# A nanobody against a GIY-YIG nuclease, swap by swap

An arginine sits in a strand of this binding site, offering a partner both a greasy stem and a positively charged tip. It belongs to our target, a GIY-YIG nuclease family protein from Thermomonas, and the binder is a 123-residue nanobody. All structures and binding outcomes here come from computer prediction, not from measurement.

Target sequence: MTDGWHLYLLRCRDGSLYAGIATDVERRFRQHAAGTGAKYTRSHPPECVLGSRAYPDRGSALRAECALKRQPKARKLGWLLDGADAAQAGASQPS

Starting nanobody: QVQLQESGGGLVQAGGSLRLSCAASGRTFSDYNIGWFRQAPGKEREFVTAIYGKRGITNYADSVKGRFTISRDNAKNTAYLQMNSLKPEDTAVYYCAGWGAFYSSSSKKRAYWGQGTQVTVSS

Co-folded model of the target and the binder:
Amino acid sequence: MTDGWHLYLLRCRDGSLYAGIATDVERRFRQHAAGTGAKYTRSHPPECVLGSRAYPDRGSALRAECALKRQPKARKLGWLLDGADAAQAGASQPS
Amino acid sequence: QVQLQESGGGLVQAGGSLRLSCAASGRTFSDYNIGWFRQAPGKEREFVTAIYGKRGITNYADSVKGRFTISRDNAKNTAYLQMNSLKPEDTAVYYCAGWGAFYSSSSKKRAYWGQGTQVTVSS
């Protein structure tokens, strides 16, 4: 079994955010920083990893990436750090 | 376990300044990202600012750039949020958070959160 998949969030030097998944976030960040990671980060050089969260498999990481991408920019990092709050927000809430 | 305690909140008039503190106990700050989030009544918690890792790279939400400054003092195990030119829309409960940038097998990759401190900006 691998250590699982991680959803991560980068800040780019222009202030934009980039989300992705990887089994090794530090190595993936180095790929982005070297210009060999993704088309977006070649045009928008990454500055740092803002945070990451582990998931047990690739499928769950992909579903979380989709959910993260739907969050407004101001809420993306908080959502990532609180993962459980997103699940709890769908439960026991009055309509 | 890390425990975070915010302080320095209060009532301030628009245009004023306030400095929040976040004291950590149980562990040192040196390897953690430290950030501030806020939640206004009826709204979801939103990112304000963070200082990342040993390099000390900072992020600011667009709404606070140029007005707010994050810093930390590792010797005191404390992070600070200097808030200048405050506006009524800055009114919220402000939370300090600490989290690891990269995963280790010994952590759950969860953030540690303080209980919050109220900031109220009157016009």

Numbering runs sequentially along each chain, with no antibody scheme. The arginine is the target's Arg53. Initially, the nanobody's CDR2 and CDR3 loops meet the target's strands, while its framework lies against the helical residues from Ala74 to Asp82. Each trial swaps nanobody residues in the incumbent, the best design so far.

## Trial 1: Tyr52His/Asn59Asp

In CDR2, Tyr52 rests on the target's Cys48, and Asn59 hydrogen-bonds to its Arg11. With both swapped, computed binding holds level. His52 touches the target's Leu50 instead, and Asp59 forms a salt bridge with Arg11. Trading one polar contact for another may gain little, since charges must shed water to pair.

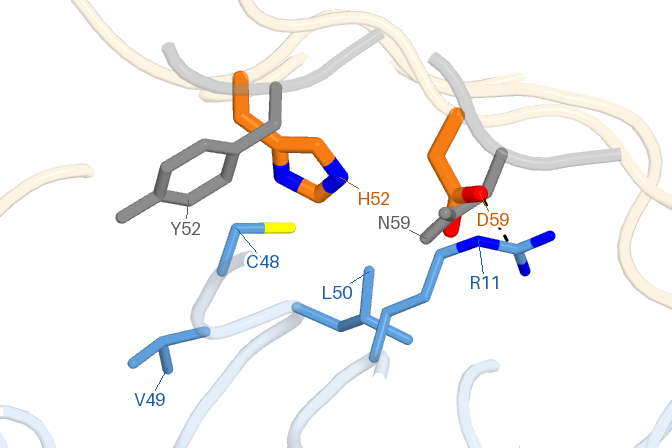
Tyr52His/Asn59Asp near the target's Arg11, Cys48 and Leu50, with old side chains gray, new ones orange and target residues blue. These views use one predicted model apiece and draw its polar contacts as dashes; the text follows the consensus of the predictions, so the two can differ.

## Trial 2: Arg55Gln/Thr58Ala

Also in CDR2, Arg55 grazes the target's Glu47, and Thr58's backbone hydrogen-bonds to its Arg11. The variant scores alongside the incumbent. Neither new residue keeps a steady target contact, suggesting that the old ones contribute little.

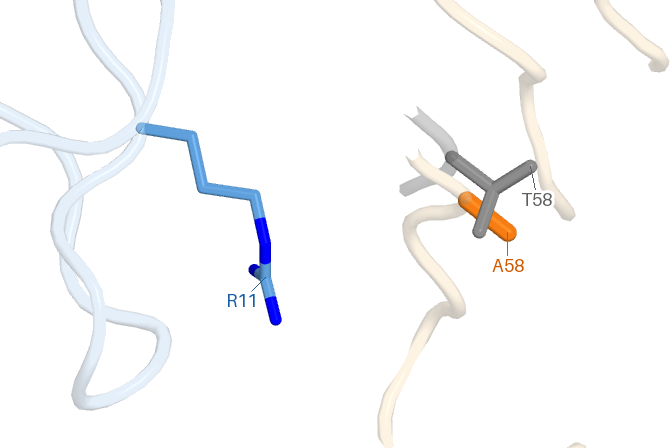
Thr58Ala beside the target's Arg11.

## Trial 3: Tyr103Glu

Tyr103, in CDR3, leans on the target's His6 and Ser52. Glutamate is expected to leave affinity about the same. The pose shifts and Glu103 only brushes Ser52, so the ring appears dispensable.

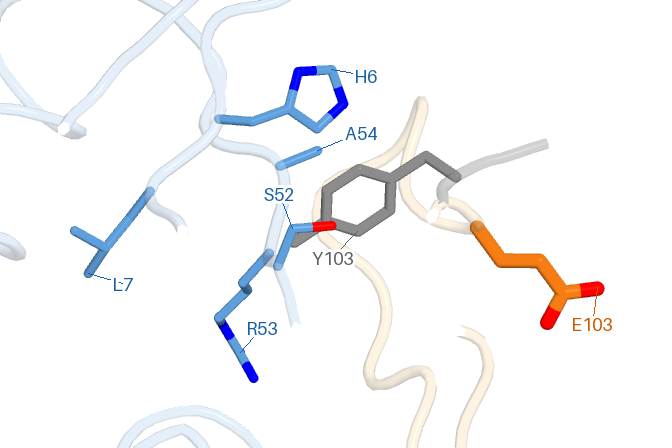
Tyr103Glu near the target's His6, Ser52 and Arg53.

## Trial 4: Tyr103His/Ala111Asn

Tyr103 changes again, together with CDR3's Ala111, which touches the target's Leu81. Computed binding hardly moves. His103 has no steady partner, while Asn111 hydrogen-bonds to Leu81's backbone. The nanobody's Ala101 and Trp113 gain contact with the target's Val49 and Leu81, respectively, so gains and losses may cancel.

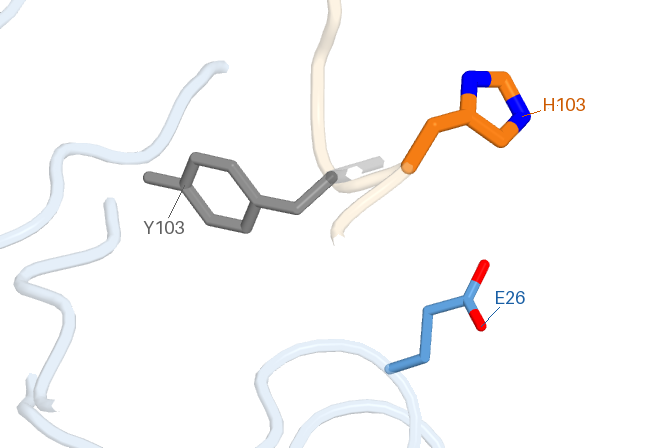
Tyr103His near the target's Glu26, with the old binder laid onto the new pose.

## Trial 5: Trp99Val/Arg110Tyr

In CDR3, Trp99 lies against the target's Leu77 and Leu81 and hydrogen-bonds to its Leu50 backbone. Arg110 sits near the like charge of the target's Arg53. This pair scores far below the incumbent, and the model cannot place the variant with confidence. Valine has neither tryptophan's broad surface nor its ring NH, a plausible cause, though the tyrosine could share the blame.

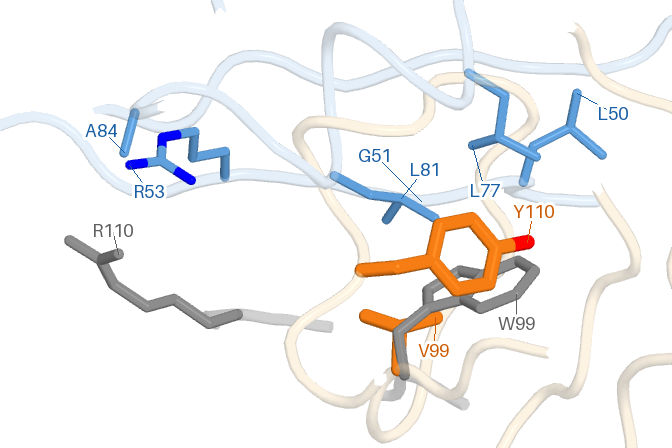
Trp99Val/Arg110Tyr near the target's Leu50, Arg53, Leu77 and Leu81, with the variant laid onto the earlier pose.

## Trial 6: Asn59Ser/Arg110Leu

Asn59 is hydrogen-bonded to the target's Arg11, and Arg110 still faces its Arg53. Swapping both is expected to enhance affinity, and this variant becomes the incumbent. Ser59 touches Arg11 without the hydrogen bond, while Leu110 nestles against the target's Arg53 and Leu81. Replacing charge repulsion with nonpolar contact is a likely explanation, although the swaps are not tested separately.

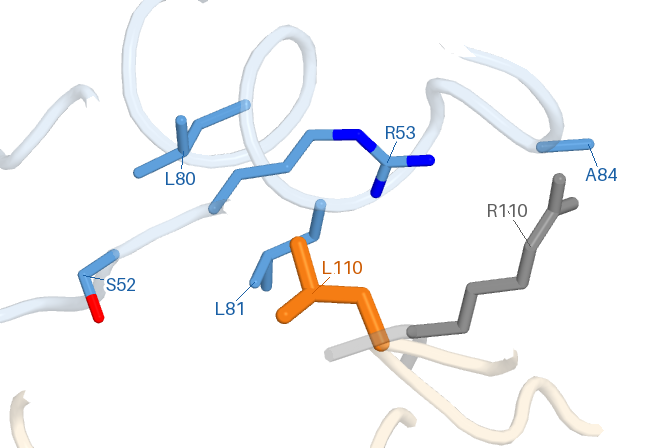
Arg110Leu beside the target's Arg53, Leu80 and Leu81.

## Trial 7: Tyr103Gln/Leu110Ser

Tyr103 now touches the target's Val25 and bonds through its backbone to Ser52; Leu110 contacts the target's Arg53 and Leu81. The variant ties with the incumbent. Ser110 only skims the surface, but Gln103 hydrogen-bonds to the target's His6, Ser52 and Ala54, and the nanobody's Ala101 pairs backbones with Ser52. Either these bonds compensate, or being uncharged matters more at 110 than being leucine.

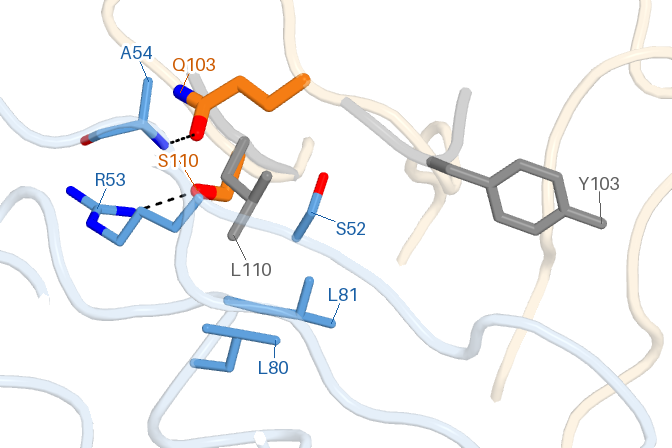
Tyr103Gln/Leu110Ser near the target's Ser52, Arg53 and Leu81, with the old binder laid onto the new pose.

## Trial 8: Ile57Thr/Leu110Arg

CDR2's Ile57 covers the target's Glu47 and Cys48, while Leu110 lies against its Arg53 and Leu81. Computed binding goes down. In a shifted pose, Thr57 merely grazes the target's Arg11, and Arg110 again approaches Arg53. Renewed repulsion fits the earlier results, but losing the isoleucine's contacts could also hurt.

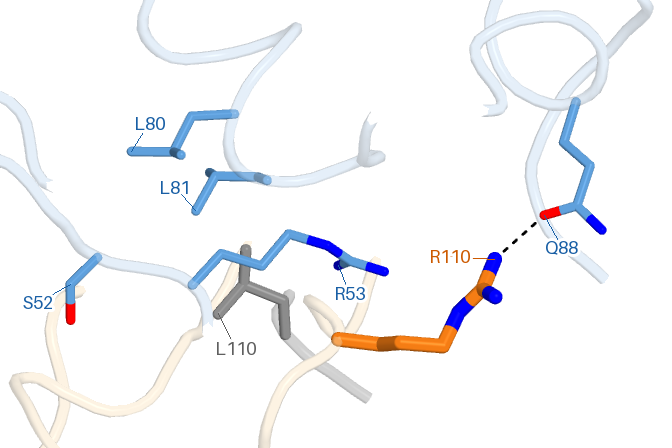
Leu110Arg near the target's Arg53 and Leu81.

## Trial 9: Ala101Ser

In the incumbent, CDR3's Ala101 has no steady target contact. Serine scores above it and is carried forward. The pose shifts, with Ser101 hydrogen-bonding to the backbone of the target's Val49 and, through its own backbone, to Ser52. This lone swap earns the credit, probably because a small hydroxyl can reach the strand's backbone without crowding it.

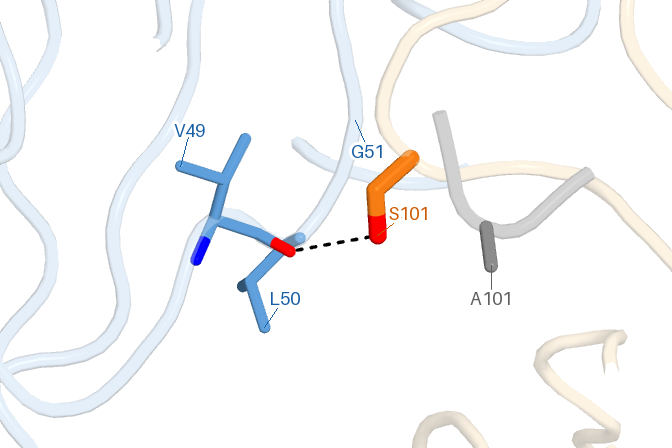
Ala101Ser beside the target's Val49, Leu50 and Gly51.

## Trial 10: Lys108Glu

Lys108, in CDR3, hydrogen-bonds through its backbone to the target's Arg53. Glutamate is expected to reduce affinity. Glu108 has no steady target contact, even though an acid might seem suited to a nearby arginine. The charge reversal may disturb the loop, but the contacts do not show why.

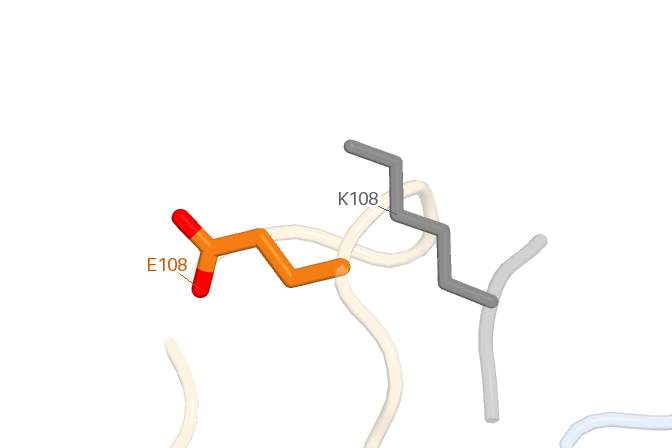
Lys108Glu with the old binder laid onto the new pose and no target residue close enough to draw.

## Trial 11: Tyr52Phe/Tyr103Asp

Tyr52 now rests on the target's Cys48 and Leu50, while Tyr103 only brushes its Ser52 and Arg53. Computed binding goes up, making this the incumbent. Phe52 keeps the same partners, Asp103 has no steady ones, and the nanobody's Thr58 regains its backbone bond to the target's Arg11. A ring without a hydroxyl may suit this nonpolar patch, but the contacts explain little and neither swap is isolated.

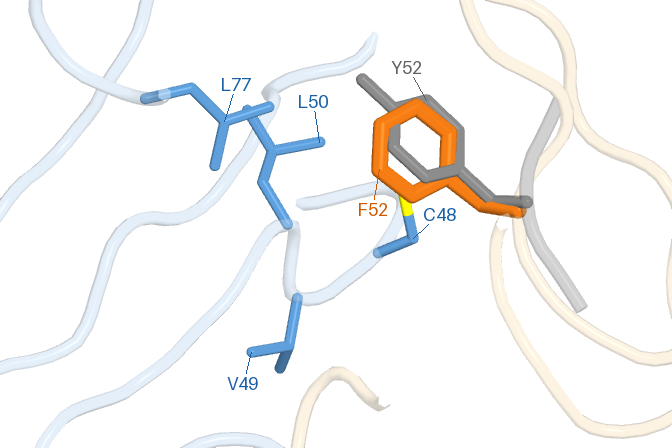
Tyr52Phe beside the target's Cys48, Leu50 and Leu77.

## Trial 12: Lys108Ala

Lys108, with its backbone bond to the target's Arg53, is trimmed to alanine. Predicted affinity is essentially unchanged. Ala108 keeps the bond, so glutamate's penalty probably came from adding an acid rather than from losing the lysine.

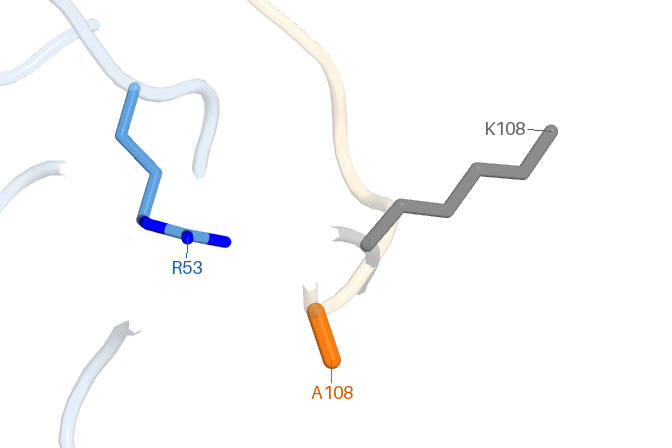
Lys108Ala beside the target's Arg53.

## Trial 13: Phe102Tyr/Lys109Arg

In CDR3, Phe102 sits against the target's Val25, Glu26 and Val49, and Lys109 lightly touches its Arg53, Leu81 and Asp82. The pair scores level with the incumbent. Tyr102 keeps the ring's contacts and Arg109 forms a salt bridge with Asp82, while the nanobody's Thr58 loses its bond to the target's Arg11. Any benefit from the bridge seems small or offset.

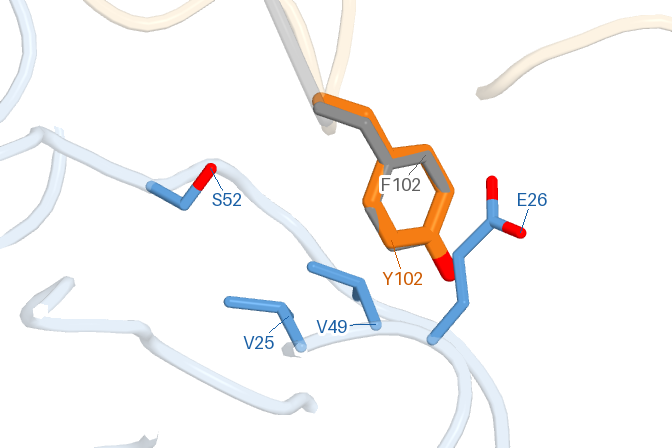
Phe102Tyr among the target's Val25, Glu26 and Val49.

## Trial 14: Ser59Tyr/Phe102Pro

Ser59 by now hydrogen-bonds to the target's Arg11, and Phe102 spans its Val25, Glu26 and Val49. The variant scores below the incumbent, and its pose shifts. Tyr59 reaches the target's Leu17 and Leu50 but drops the Arg11 bond, while Pro102 retains only Val25. The nanobody's Ser101 also loses its hold on Val49. Proline may distort CDR3, though the bulky tyrosine could contribute too.

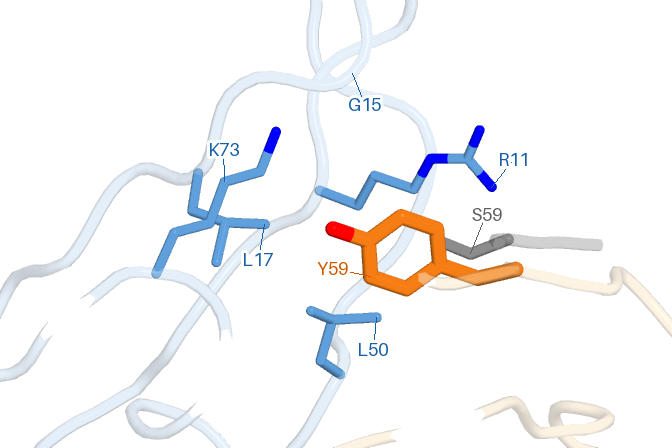
Ser59Tyr near the target's Arg11, Leu17 and Leu50.

## Trial 15: Phe102Tyr/Lys108Ala

This trial combines swaps at Phe102, beside the target's Val25, Glu26 and Val49, and Lys108, bonded to its Arg53. Computed binding stays put. Both positions keep their contacts, which likely explains the tie, and the nanobody's Ser104 adds a hydrogen bond to the target's Ser52.

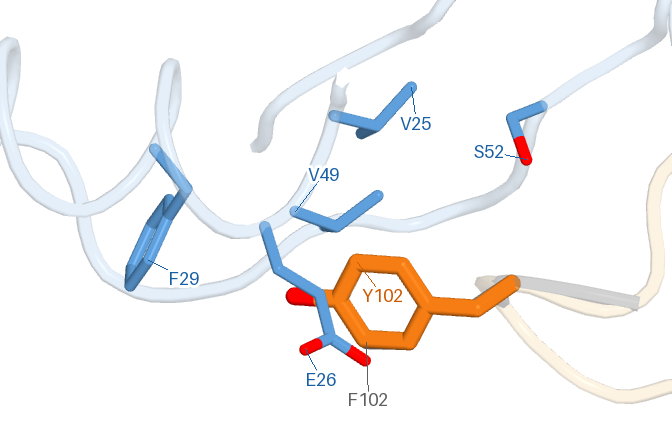
Phe102Tyr near the target's Val25, Glu26, Phe29 and Val49.

## Trial 16: Phe102Tyr

Here Phe102 alone changes, in its niche among the target's Val25, Glu26 and Val49. No real change in affinity is expected. Tyr102 touches the same residues, suggesting that the ring does the work and the hydroxyl is simply tolerated.

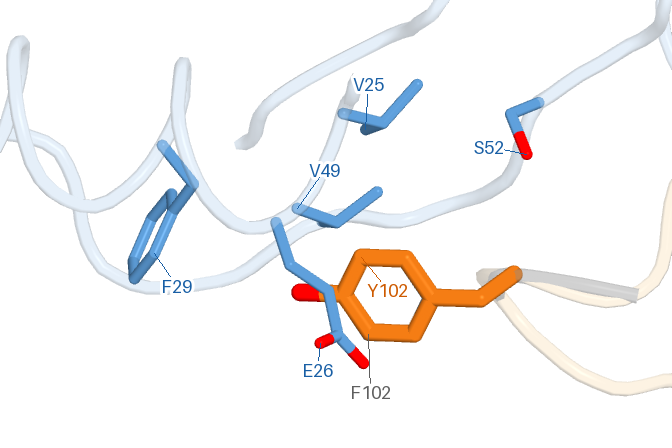
Phe102Tyr with the target's Val25, Glu26, Val49 and Ser52.

## Trial 17: Ser107Asn/Lys108Ala

CDR3's Ser107 grazes the target's Arg53, to which Lys108's backbone is bonded. Together, the swaps are expected to reduce affinity. Asn107 brushes the target's Ala54, and the nanobody's residues 105 and 108 lose their backbone bonds to Arg53. Its Ser104 also lets go of the target's His6 and Arg53. Since Lys108Ala alone is neutral, the larger asparagine probably unsettles the loop.

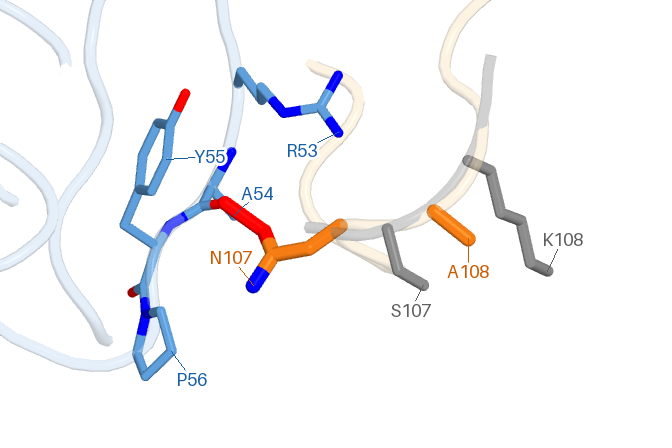
Ser107Asn/Lys108Ala near the target's Arg53, Ala54 and Tyr55.

## Trial 18: Lys108Ala/Lys109Arg

Lys108 bonds to the target's Arg53, and Lys109 skims its Arg53, Leu81 and Asp82. The result scores on par with the incumbent. Ala108 preserves the bond, and the nanobody's Ser104 gains one to Arg53's backbone. Arg109 makes no salt bridge this time, so that pairing looks unreliable.

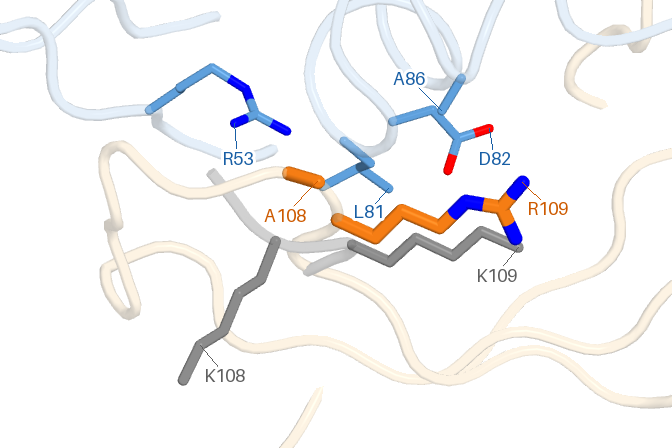
Lys108Ala/Lys109Arg near the target's Arg53, Leu81 and Asp82.

## Trial 19: Ser104Arg/Ala111Val

In CDR3, Ser104 hydrogen-bonds to the target's His6 and touches its Arg53 and Ala54, while Ala111 meets its Leu81. Computed binding falls. The pose shifts, with Arg104 forming a salt bridge to the target's Glu26 and Val111 staying on Leu81. The nanobody's Asp103 gains backbone bonds, but Ser105 and Lys108 lose theirs to Arg53, as does Leu110 to Leu81. The long arginine may pull the loop away, though valine's role is untested.

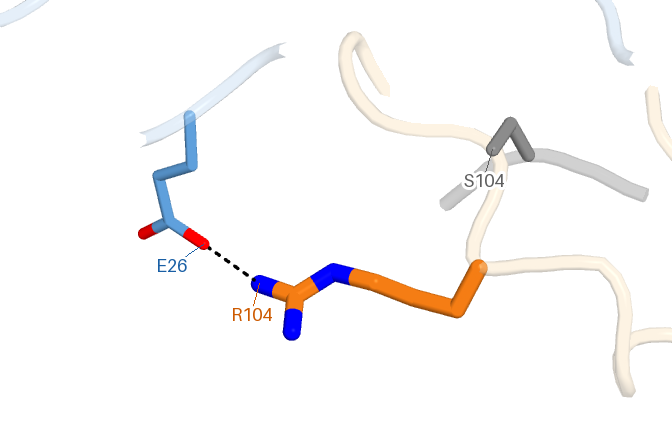
Ser104Arg near the target's Glu26, with the old binder laid onto the new pose.

## The resulting design

The best design is the incumbent from trial 11, carrying Tyr52Phe/Asn59Ser/Ala101Ser/Tyr103Asp/Arg110Leu. It scores far above the starting nanobody, and its predicted interface is moderately confident.

Final nanobody: QVQLQESGGGLVQAGGSLRLSCAASGRTFSDYNIGWFRQAPGKEREFVTAIFGKRGITSYADSVKGRFTISRDNAKNTAYLQMNSLKPEDTAVYYCAGWGSFDSSSSKKLAYWGQGTQVTVSS

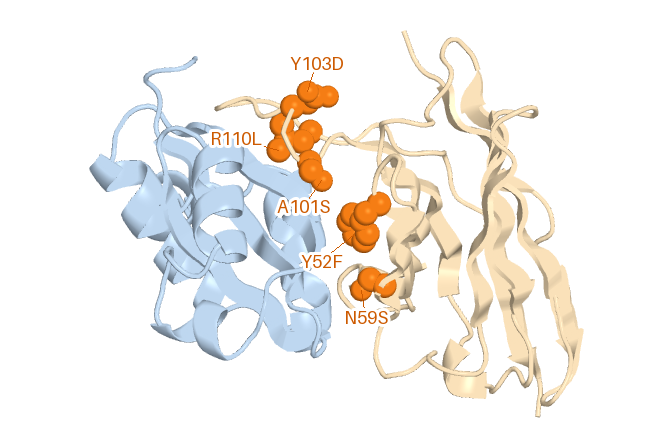
The whole final complex, with the target pale blue, the binder pale orange and side chains that differ from the start as orange spheres.

## What this target wants

The predictions favor nonpolar cover for the target's Leu77 and Leu81, supplied by the nanobody's Trp99, Leu110 and Ala111 and its framework Phe37 and Phe47. The framework's Arg45 and Trp113 add polar contacts to the target's Asp82, although no framework position was varied.

Along the target's strands, the favored binder has phenylalanine at 52 against Cys48 and Leu50, isoleucine at 57 over Glu47 and Cys48, and a small polar residue at 59 beside Arg11. Serine at 101, bonding to the target's Val49 and Ser52, is the one gain traced to a single swap. Either phenylalanine or tyrosine suits 102, while 103 accepts varied polar residues.

Around the target's Arg53, the predictions favor an uncharged residue at 110 and small serines at 104 and 107, with CDR3's backbone bonds intact. They disfavor glutamate at 108 and, on evidence from paired swaps only, arginine at 110 or 104, asparagine at 107, proline at 102 and shrinking Trp99. No variant that adds a salt bridge improves computed binding.